The target is a putative pre-16S rRNA nuclease from the Patescibacteria group, possibly a single domain of the protein. Its site combines a strand, a helix and a loop, and the binder is a nanobody.

Target sequence: MNILGIDYGTKNIGLAINNDTEIAFPFRSISAGENAVEEIKDVCDEEMIDEIVLGMPTKMNRSQGTLAEEIKEFAEKLKEEINLPLEFEDELLSSEMTKKMMEDYSGKYDKDAVEAAVILQTFLDKNV

Starting nanobody: QVKLEESGGGSVQTGGSLRLTCAASGRTLMINTMGWFRQAPGKEREFVSGINWFDGSTGYADSVKGRFTISRDNAKNTVDLQMNSLKPEDTAIYYCAASRVIVVNLEPEDIDYWGQGTQVTVSS

Predicted starting complex, target first:
Amino acid sequence: MNILGIDYGTKNIGLAINNDTEIAFPFRSISAGENAVEEIKDVCDEEMIDEIVLGMPTKMNRSQGTLAEEIKEFAEKLKEEINLPLEFEDELLSSEMTKKMMEDYSGKYDKDAVEAAVILQTFLDKNV
Amino acid sequence: QVKLEESGGGSVQTGGSLRLTCAASGRTLMINTMGWFRQAPGKEREFVSGINWFDGSTGYADSVKGRFTISRDNAKNTVDLQMNSLKPEDTAIYYCAASRVIVVNLEPEDIDYWGQGTQVTVSS
Repeated sequence: MNILGIDYGTKNIGLAINNDTEIAFPFRSISAGENAVEEIKDVCDEEMIDEIVLGMPTKMNRSQGTLAEEIKEFAEKLKEEINLPLEFEDELLSSEMTKKMMEDYSGKYDKDAVEAAVILQTFLDKNV
Repeated sequence: QVKLEESGGGSVQTGGSLRLTCAASGRTLMINTMGWFRQAPGKEREFVSGINWFDGSTGYADSVKGRFTISRDNAKNTVDLQMNSLKPEDTAIYYCAASRVIVVNLEPEDIDYWGQGTQVTVSS
């Protein structure tokens, strides 16, 4: 099962994939904006994605309610345009080993993509 | 799921020029950096040049700086290596390489896809 992990941001959106494994890999980032959903649709089509996992702010980040609202609006757009199952995942629930492993990608991989990989790995660890 | 096909190899005398082309096909949205490695007889595969597919930044091994120029054509999904002022030491099998990393100074462990290789021979 191919799963796309998404780390939404107001400027940049990070993407990660698992390539039918239990291990998340950073993919790339894209610009947030009116073309973002179409670009993600293209990725889903080319990488044969079966499900989307979208990061959601934790309780510690709830003072930033505007971002949570943006993520929910983005999720509705994704559901409407891509027609794939979509789950939310809380980034701060990821394991310390998962975060350490993803830090080893820094410097060679896109930082937003690595953050998306932490989100996707958290989901995989709970559901595989 | 990514296929890399090299062309343009061959034989040339010292001081001559060759142009290598690598065509990428398949699931190429994953690729952020492409480049060239080479392997001379009895030696390890070594980095030659790299180019970031999206911002066009480039990297070169010290041994080829000023003589080789890497370029890309996003419309054709190709990467070229223009090799000028060739020396016998440039004799090797040249491999196209593609990677998900964003850095242009590549190591073999960074490479997700390799081409089949094309022979370059530089005679005295």

Numbering runs sequentially along each chain, without an antibody scheme. Initially, the nanobody's CDR1 meets the target's strand at Phe27 and Arg28 and its helix at Glu46 and Glu47. CDR2 touches target Arg28, and CDR3 lies along the target loop at Lys108 and Tyr109.

All structures and effects come from computer prediction, not measurement. Every substitution is in the nanobody, and each mutant is compared with the template, the best design so far.

## Mutant 1

What does p.Asn32Tyr + p.Phe54Ile do? Binder Asn32 grazes target Phe27 and Arg28, while binder Phe54 rests against that arginine.

Result: The pair is expected to reduce affinity, and no reliable pose emerges. Tyrosine may crowd the strand, or isoleucine may cover the arginine less well than a ring.

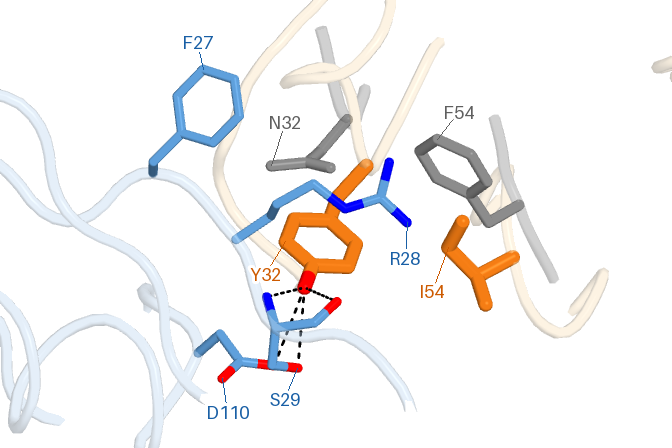
p.Asn32Tyr + p.Phe54Ile near target Phe27 and Arg28, with old side chains gray, new ones orange and target residues blue. Each close-up shows one of several predicted models, with close polar atoms joined by dashes; the text follows the consensus of the predictions, so the two can differ.

## Mutant 2

How does p.Thr28Ile + p.Leu29Ile + p.Ile31Met fare? Binder Thr28 and Leu29 hydrogen-bond through their backbones to target Glu46. Leu29 also bonds to target Arg28 and packs against Asp42 and Glu46; binder Ile31 only brushes that arginine.

Result: It scores below the template. Its placement is uncertain, so contacts cannot identify the cause.

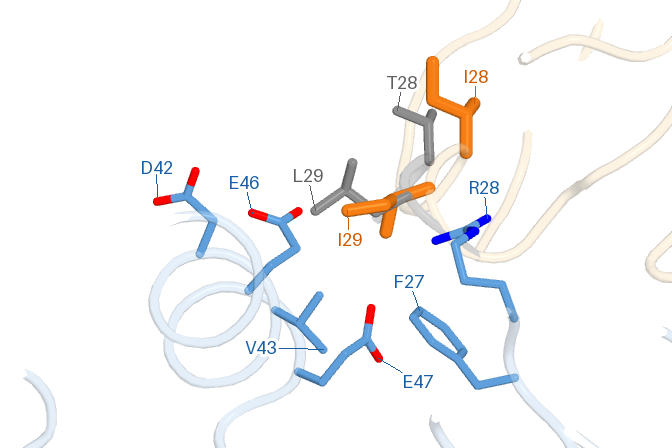
p.Thr28Ile and p.Leu29Ile beside target Arg28, Asp42 and Glu46.

## Mutant 3

What about p.Leu29Ile + p.Arg100Tyr? Binder Leu29 bridges the target's strand and helix, and binder Arg100 leans on target Phe25.

Result: Binding is predicted to diminish, with no dependable pose. Isoleucine branches close to the backbone and may constrain position 29, though it is never tested alone.

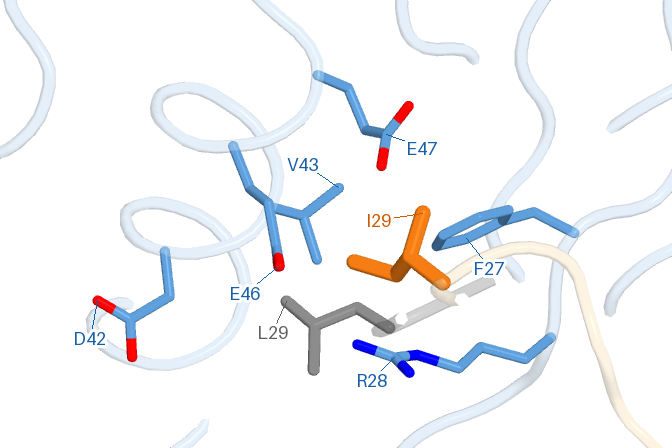
p.Leu29Ile among target Arg28, Asp42 and Glu46.

## Mutant 4

What follows from p.Met30Phe + p.Glu107Asp? Binder Met30 touches target Phe27, and binder Glu107 forms a salt bridge with target Lys108.

Result: Affinity is expected to fall, and the docking is unresolved. The ring may be too bulky, or the shorter acid may reach the lysine poorly.

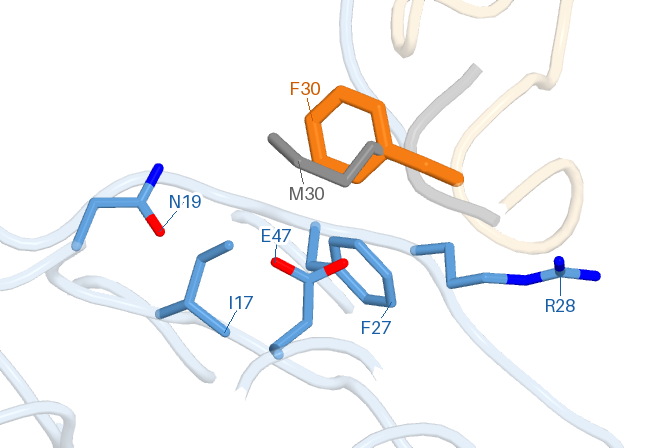
p.Met30Phe near target Ile17, Phe27 and Glu47.

## Mutant 5

How does p.Leu29Gly + p.Ile102Thr compare? Binder Leu29 contacts target Arg28, Asp42 and Glu46. Binder Ile102 pairs its backbone with that of target Lys108 and packs against Tyr109.

Result: The pair is predicted to boost binding greatly and becomes the template. Gly29 keeps the backbone bond to target Arg28 but leaves the helix. Thr102 retains isoleucine's contacts and adds hydrogen bonds to the backbone of target Lys108 and Asp110.

Elsewhere, binder Asn32 gains a hydrogen bond to target Arg28, binder Val103 pairs backbones with target Lys108, and binder Met30 reaches target Ile17. Binder Arg27 and Thr28 lose some helix contacts. Glycine may let CDR1 resettle while threonine's hydroxyl secures CDR3, but their contributions cannot be separated.

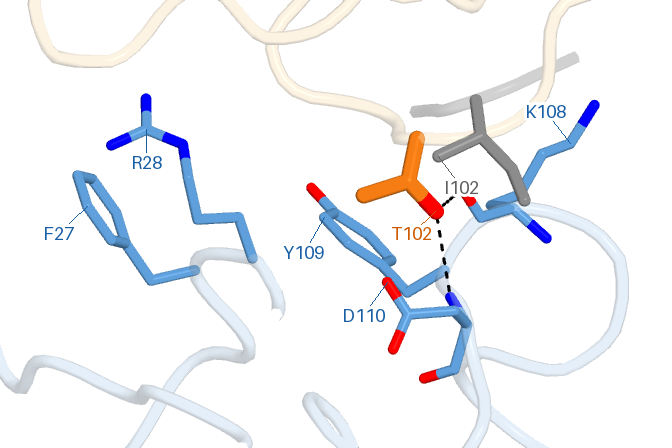
p.Ile102Thr against target Lys108, Tyr109 and Asp110.

## Mutant 6

What does p.Asn32Ser do alone? Binder Asn32 now hydrogen-bonds to the backbone of target Phe27 and to Arg28, which it also packs against.

Result: It scores far below the template and lacks a trustworthy pose. Serine is polar, but probably too short to replace an amide that both donates and accepts hydrogen bonds.

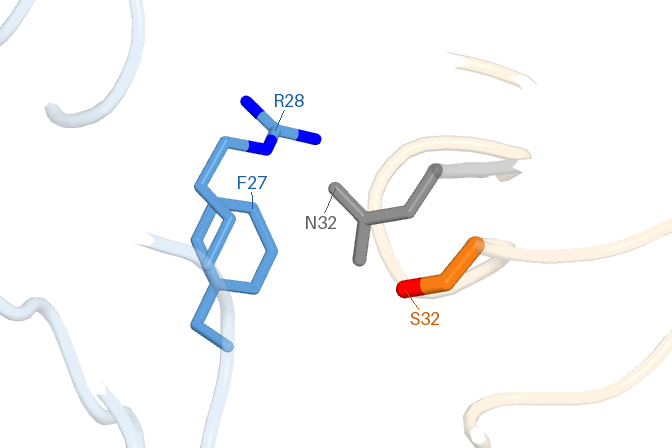
p.Asn32Ser facing target Phe27 and Arg28.

## Mutant 7

Where does p.Phe54Thr + p.Thr102Ile lead? Binder Phe54 covers target Arg28, while binder Thr102 bonds to the backbone of target Lys108 and Asp110 and touches Tyr109.

Result: A large reduction in affinity is expected, and the model cannot place the nanobody reliably. Restoring isoleucine removes the hydroxyl, but losing the ring at 54 could also matter.

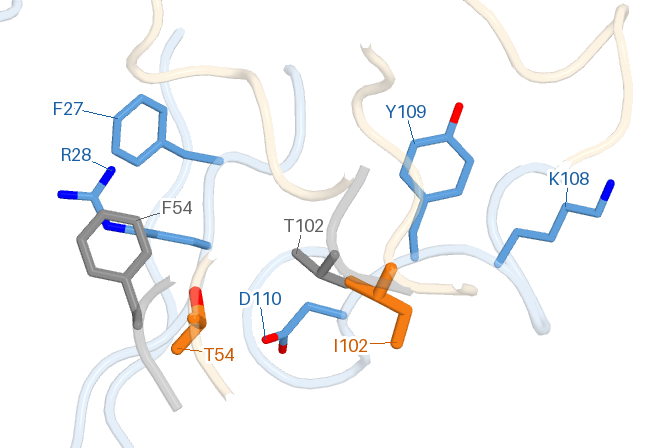
p.Phe54Thr + p.Thr102Ile with target Arg28 and Lys108 to Asp110.

## Mutant 8

And p.Arg100Leu + p.Thr102Val? Binder Arg100 now only skims target Phe27 and Tyr109, whereas binder Thr102 hydrogen-bonds to the target loop.

Result: This is predicted to diminish binding sharply, leaving the pose in doubt. Valine has threonine's shape without its hydroxyl, which suggests that polarity matters, although Leu100 may contribute.

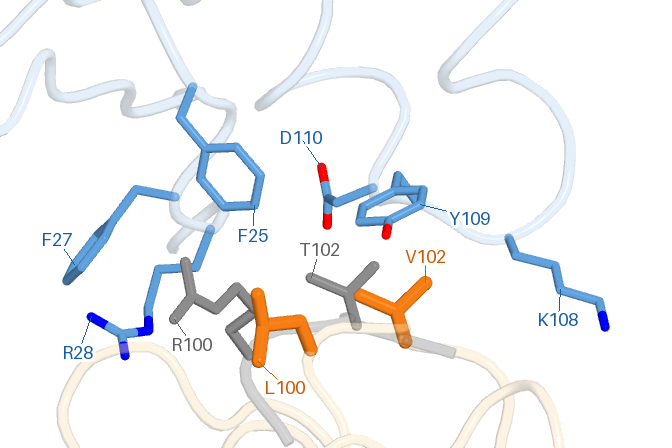
p.Arg100Leu + p.Thr102Val near target Phe27 and Lys108 to Asp110.

## Mutant 9

What comes of p.Phe54Asn + p.Thr102Arg? Binder Phe54 lies against target Arg28, and binder Thr102 against the target's Lys108 to Asp110 stretch.

Result: The mutant scores well below the template, with no settled arrangement. Arginine can donate hydrogen bonds but may be too long here, and asparagine offers less packing surface than phenylalanine.

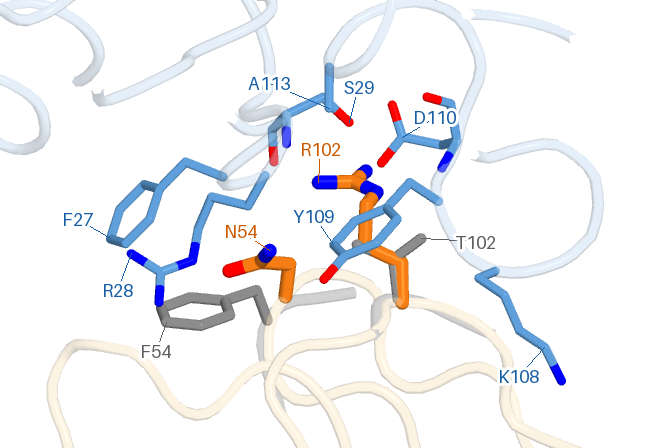
p.Phe54Asn + p.Thr102Arg overlaid on the template's pose, with target Arg28 and Lys108 to Asp110.

## Mutant 10

What happens with p.Asn32Asp + p.Phe54Glu + p.Asp110Glu? Binder Asn32 bonds to target Phe27 and Arg28, binder Phe54 touches that arginine, and binder Asp110 forms a salt bridge with target Lys108.

Result: Affinity is expected to drop steeply, and no credible complex appears. Acids might seem suited to an arginine, but aspartate lacks asparagine's side-chain donor, plausibly needed for the backbone of target Phe27. The other substitutions may share responsibility.

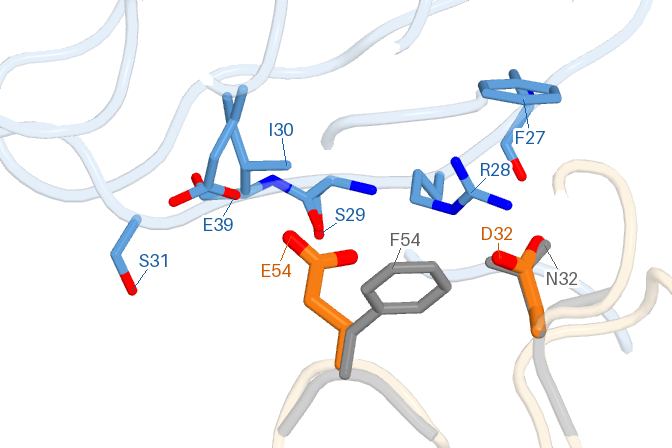
p.Asn32Asp and p.Phe54Glu superimposed on the template's pose, by target Phe27 and Arg28.

## Mutant 11

How about p.Phe54Ala + p.Thr102Tyr + p.Glu107Tyr? Binder Phe54 contacts target Arg28, binder Thr102 holds the target loop, and binder Glu107 is now only marginally in touch with target Lys108.

Result: Predicted binding diminishes greatly, and the orientation is uncertain. Alanine removes packing surface, while tyrosine at 102 probably holds its hydroxyl too far out.

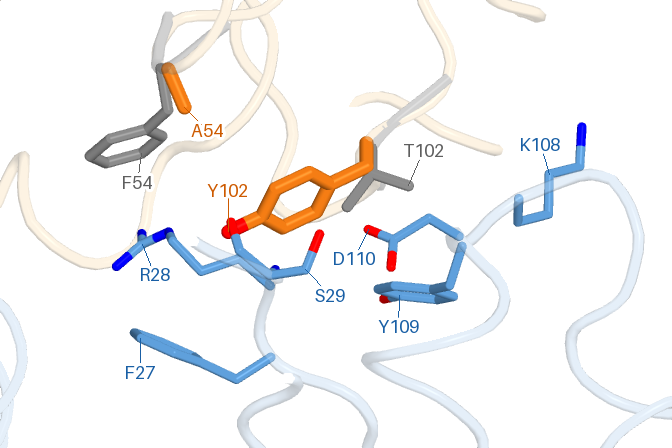
p.Phe54Ala and p.Thr102Tyr laid onto the template's pose, with target Arg28 and Lys108 to Asp110.

## Mutant 12

What is the effect of p.Asn32Leu? Binder Asn32 both packs against and hydrogen-bonds to the target strand.

Result: It scores far below the template, without a convincing pose. Leucine is similar in size but has no polar group. Together with serine, it suggests that both reach and hydrogen bonding count.

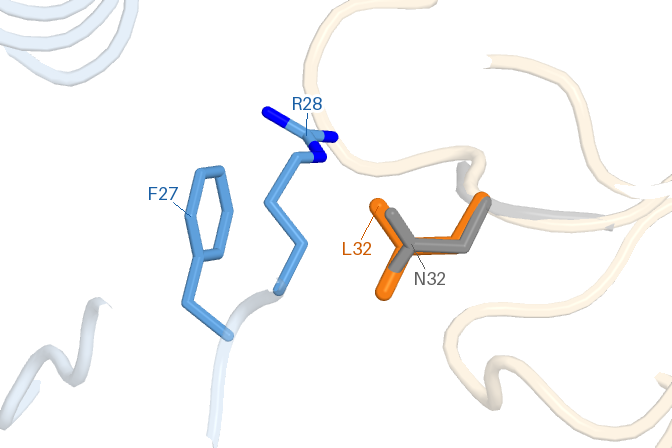
p.Asn32Leu placed on the template's pose, opposite target Phe27 and Arg28.

## Mutant 13

What does p.Ile31Asp + p.Phe54Glu bring? Binder Ile31 lightly touches target Arg28, and binder Phe54 packs against it.

Result: The pair is expected to reduce affinity substantially, with no well-defined pose. Added negative charge apparently does not compensate for the lost nonpolar side chains.

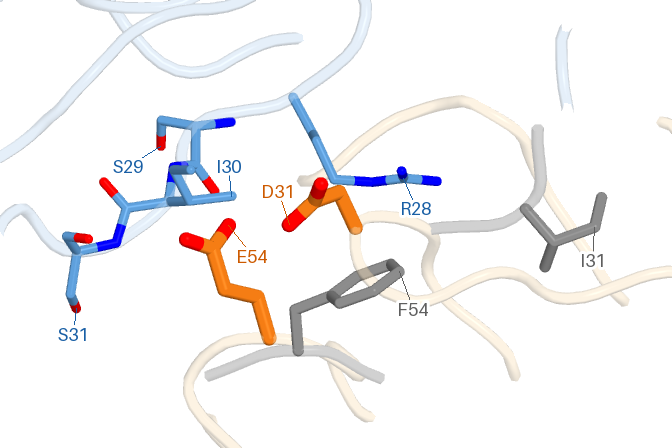
p.Ile31Asp + p.Phe54Glu overlaid on the template's pose, near target Arg28 to Ser31.

## Mutant 14

How does p.Met30Pro perform? Binder Met30 now packs against target Ile17, Phe27 and Glu47.

Result: It is expected to enhance affinity and becomes the template. Pro30 keeps only the contact with target Glu47, so packing does not explain the gain. Proline may instead stiffen CDR1 in a suitable shape.

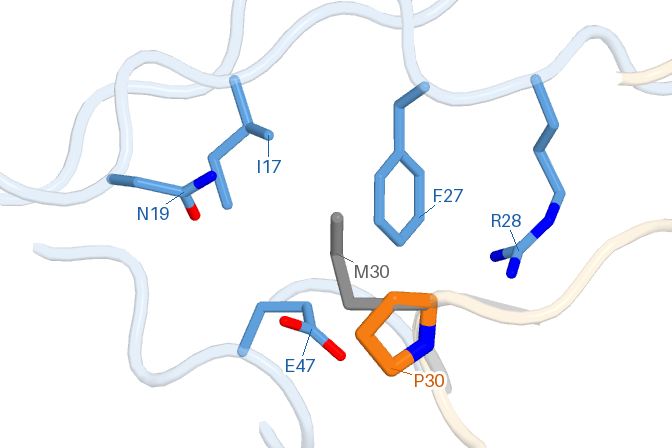
p.Met30Pro beside target Ile17, Phe27 and Glu47.

## Mutant 15

What results from p.Arg100Lys + p.Val103Thr + p.Asn105Asp? Binder Arg100 grazes target Phe27 and Tyr109. Binder Val103 packs against target Gly107 and Lys108, pairing backbones with the latter, and binder Asn105 has no steady contact.

Result: The combination is predicted to boost binding and is kept. Lys100 and Thr103 retain their predecessors' contacts, Asp105 just reaches target Lys108, and binder Thr102 gains packing against target Asp110. Extra negative charge near the lysine may help, but no substitution is isolated.

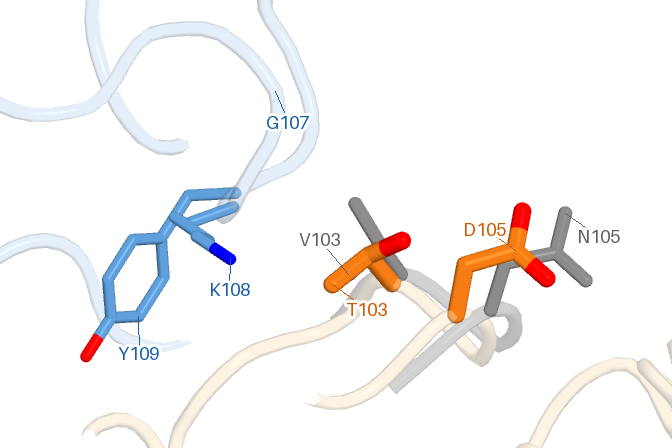
p.Val103Thr and p.Asn105Asp along target Gly107, Lys108 and Tyr109.

## What the predictions favor

The best design carries p.Leu29Gly + p.Met30Pro + p.Arg100Lys + p.Ile102Thr + p.Val103Thr + p.Asn105Asp. It scores far above the start, though its predicted interface is only moderately certain.

Final nanobody: QVKLEESGGGSVQTGGSLRLTCAASGRTGPINTMGWFRQAPGKEREFVSGINWFDGSTGYADSVKGRFTISRDNAKNTVDLQMNSLKPEDTAIYYCAASKVTTVDLEPEDIDYWGQGTQVTVSS

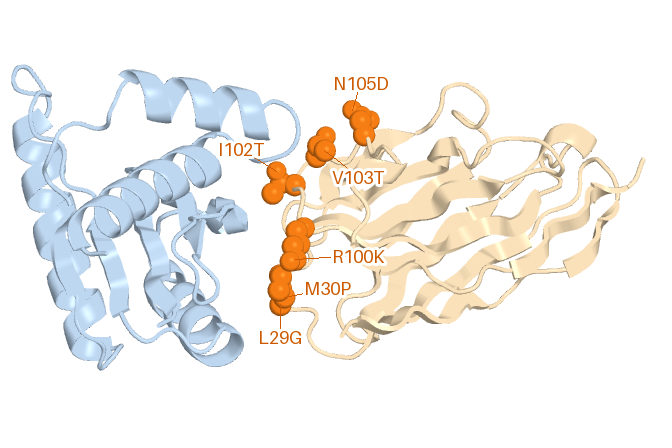
The final complex, with the target pale blue, the nanobody pale orange and the substituted side chains as orange spheres.

At the target's Phe27 and Arg28, the predictions favor an amide at binder position 32, supported by compact Gly29 and Pro30. Phenylalanine suits binder position 54, although its replacements are only tested in combination.

Along the target's Gly107 to Asp110 loop, they favor backbone pairing through binder positions 102 and 103, a small hydroxyl-bearing side chain at 102, and packing from Val101. Binder Glu107 and Asp110 supply salt bridges to target Lys108.

They argue against shortening Asn32 or making it nonpolar and, less directly, against nonpolar or bulky residues at 102 and acids around target Arg28. Extensive contact with the target's helix appears unnecessary.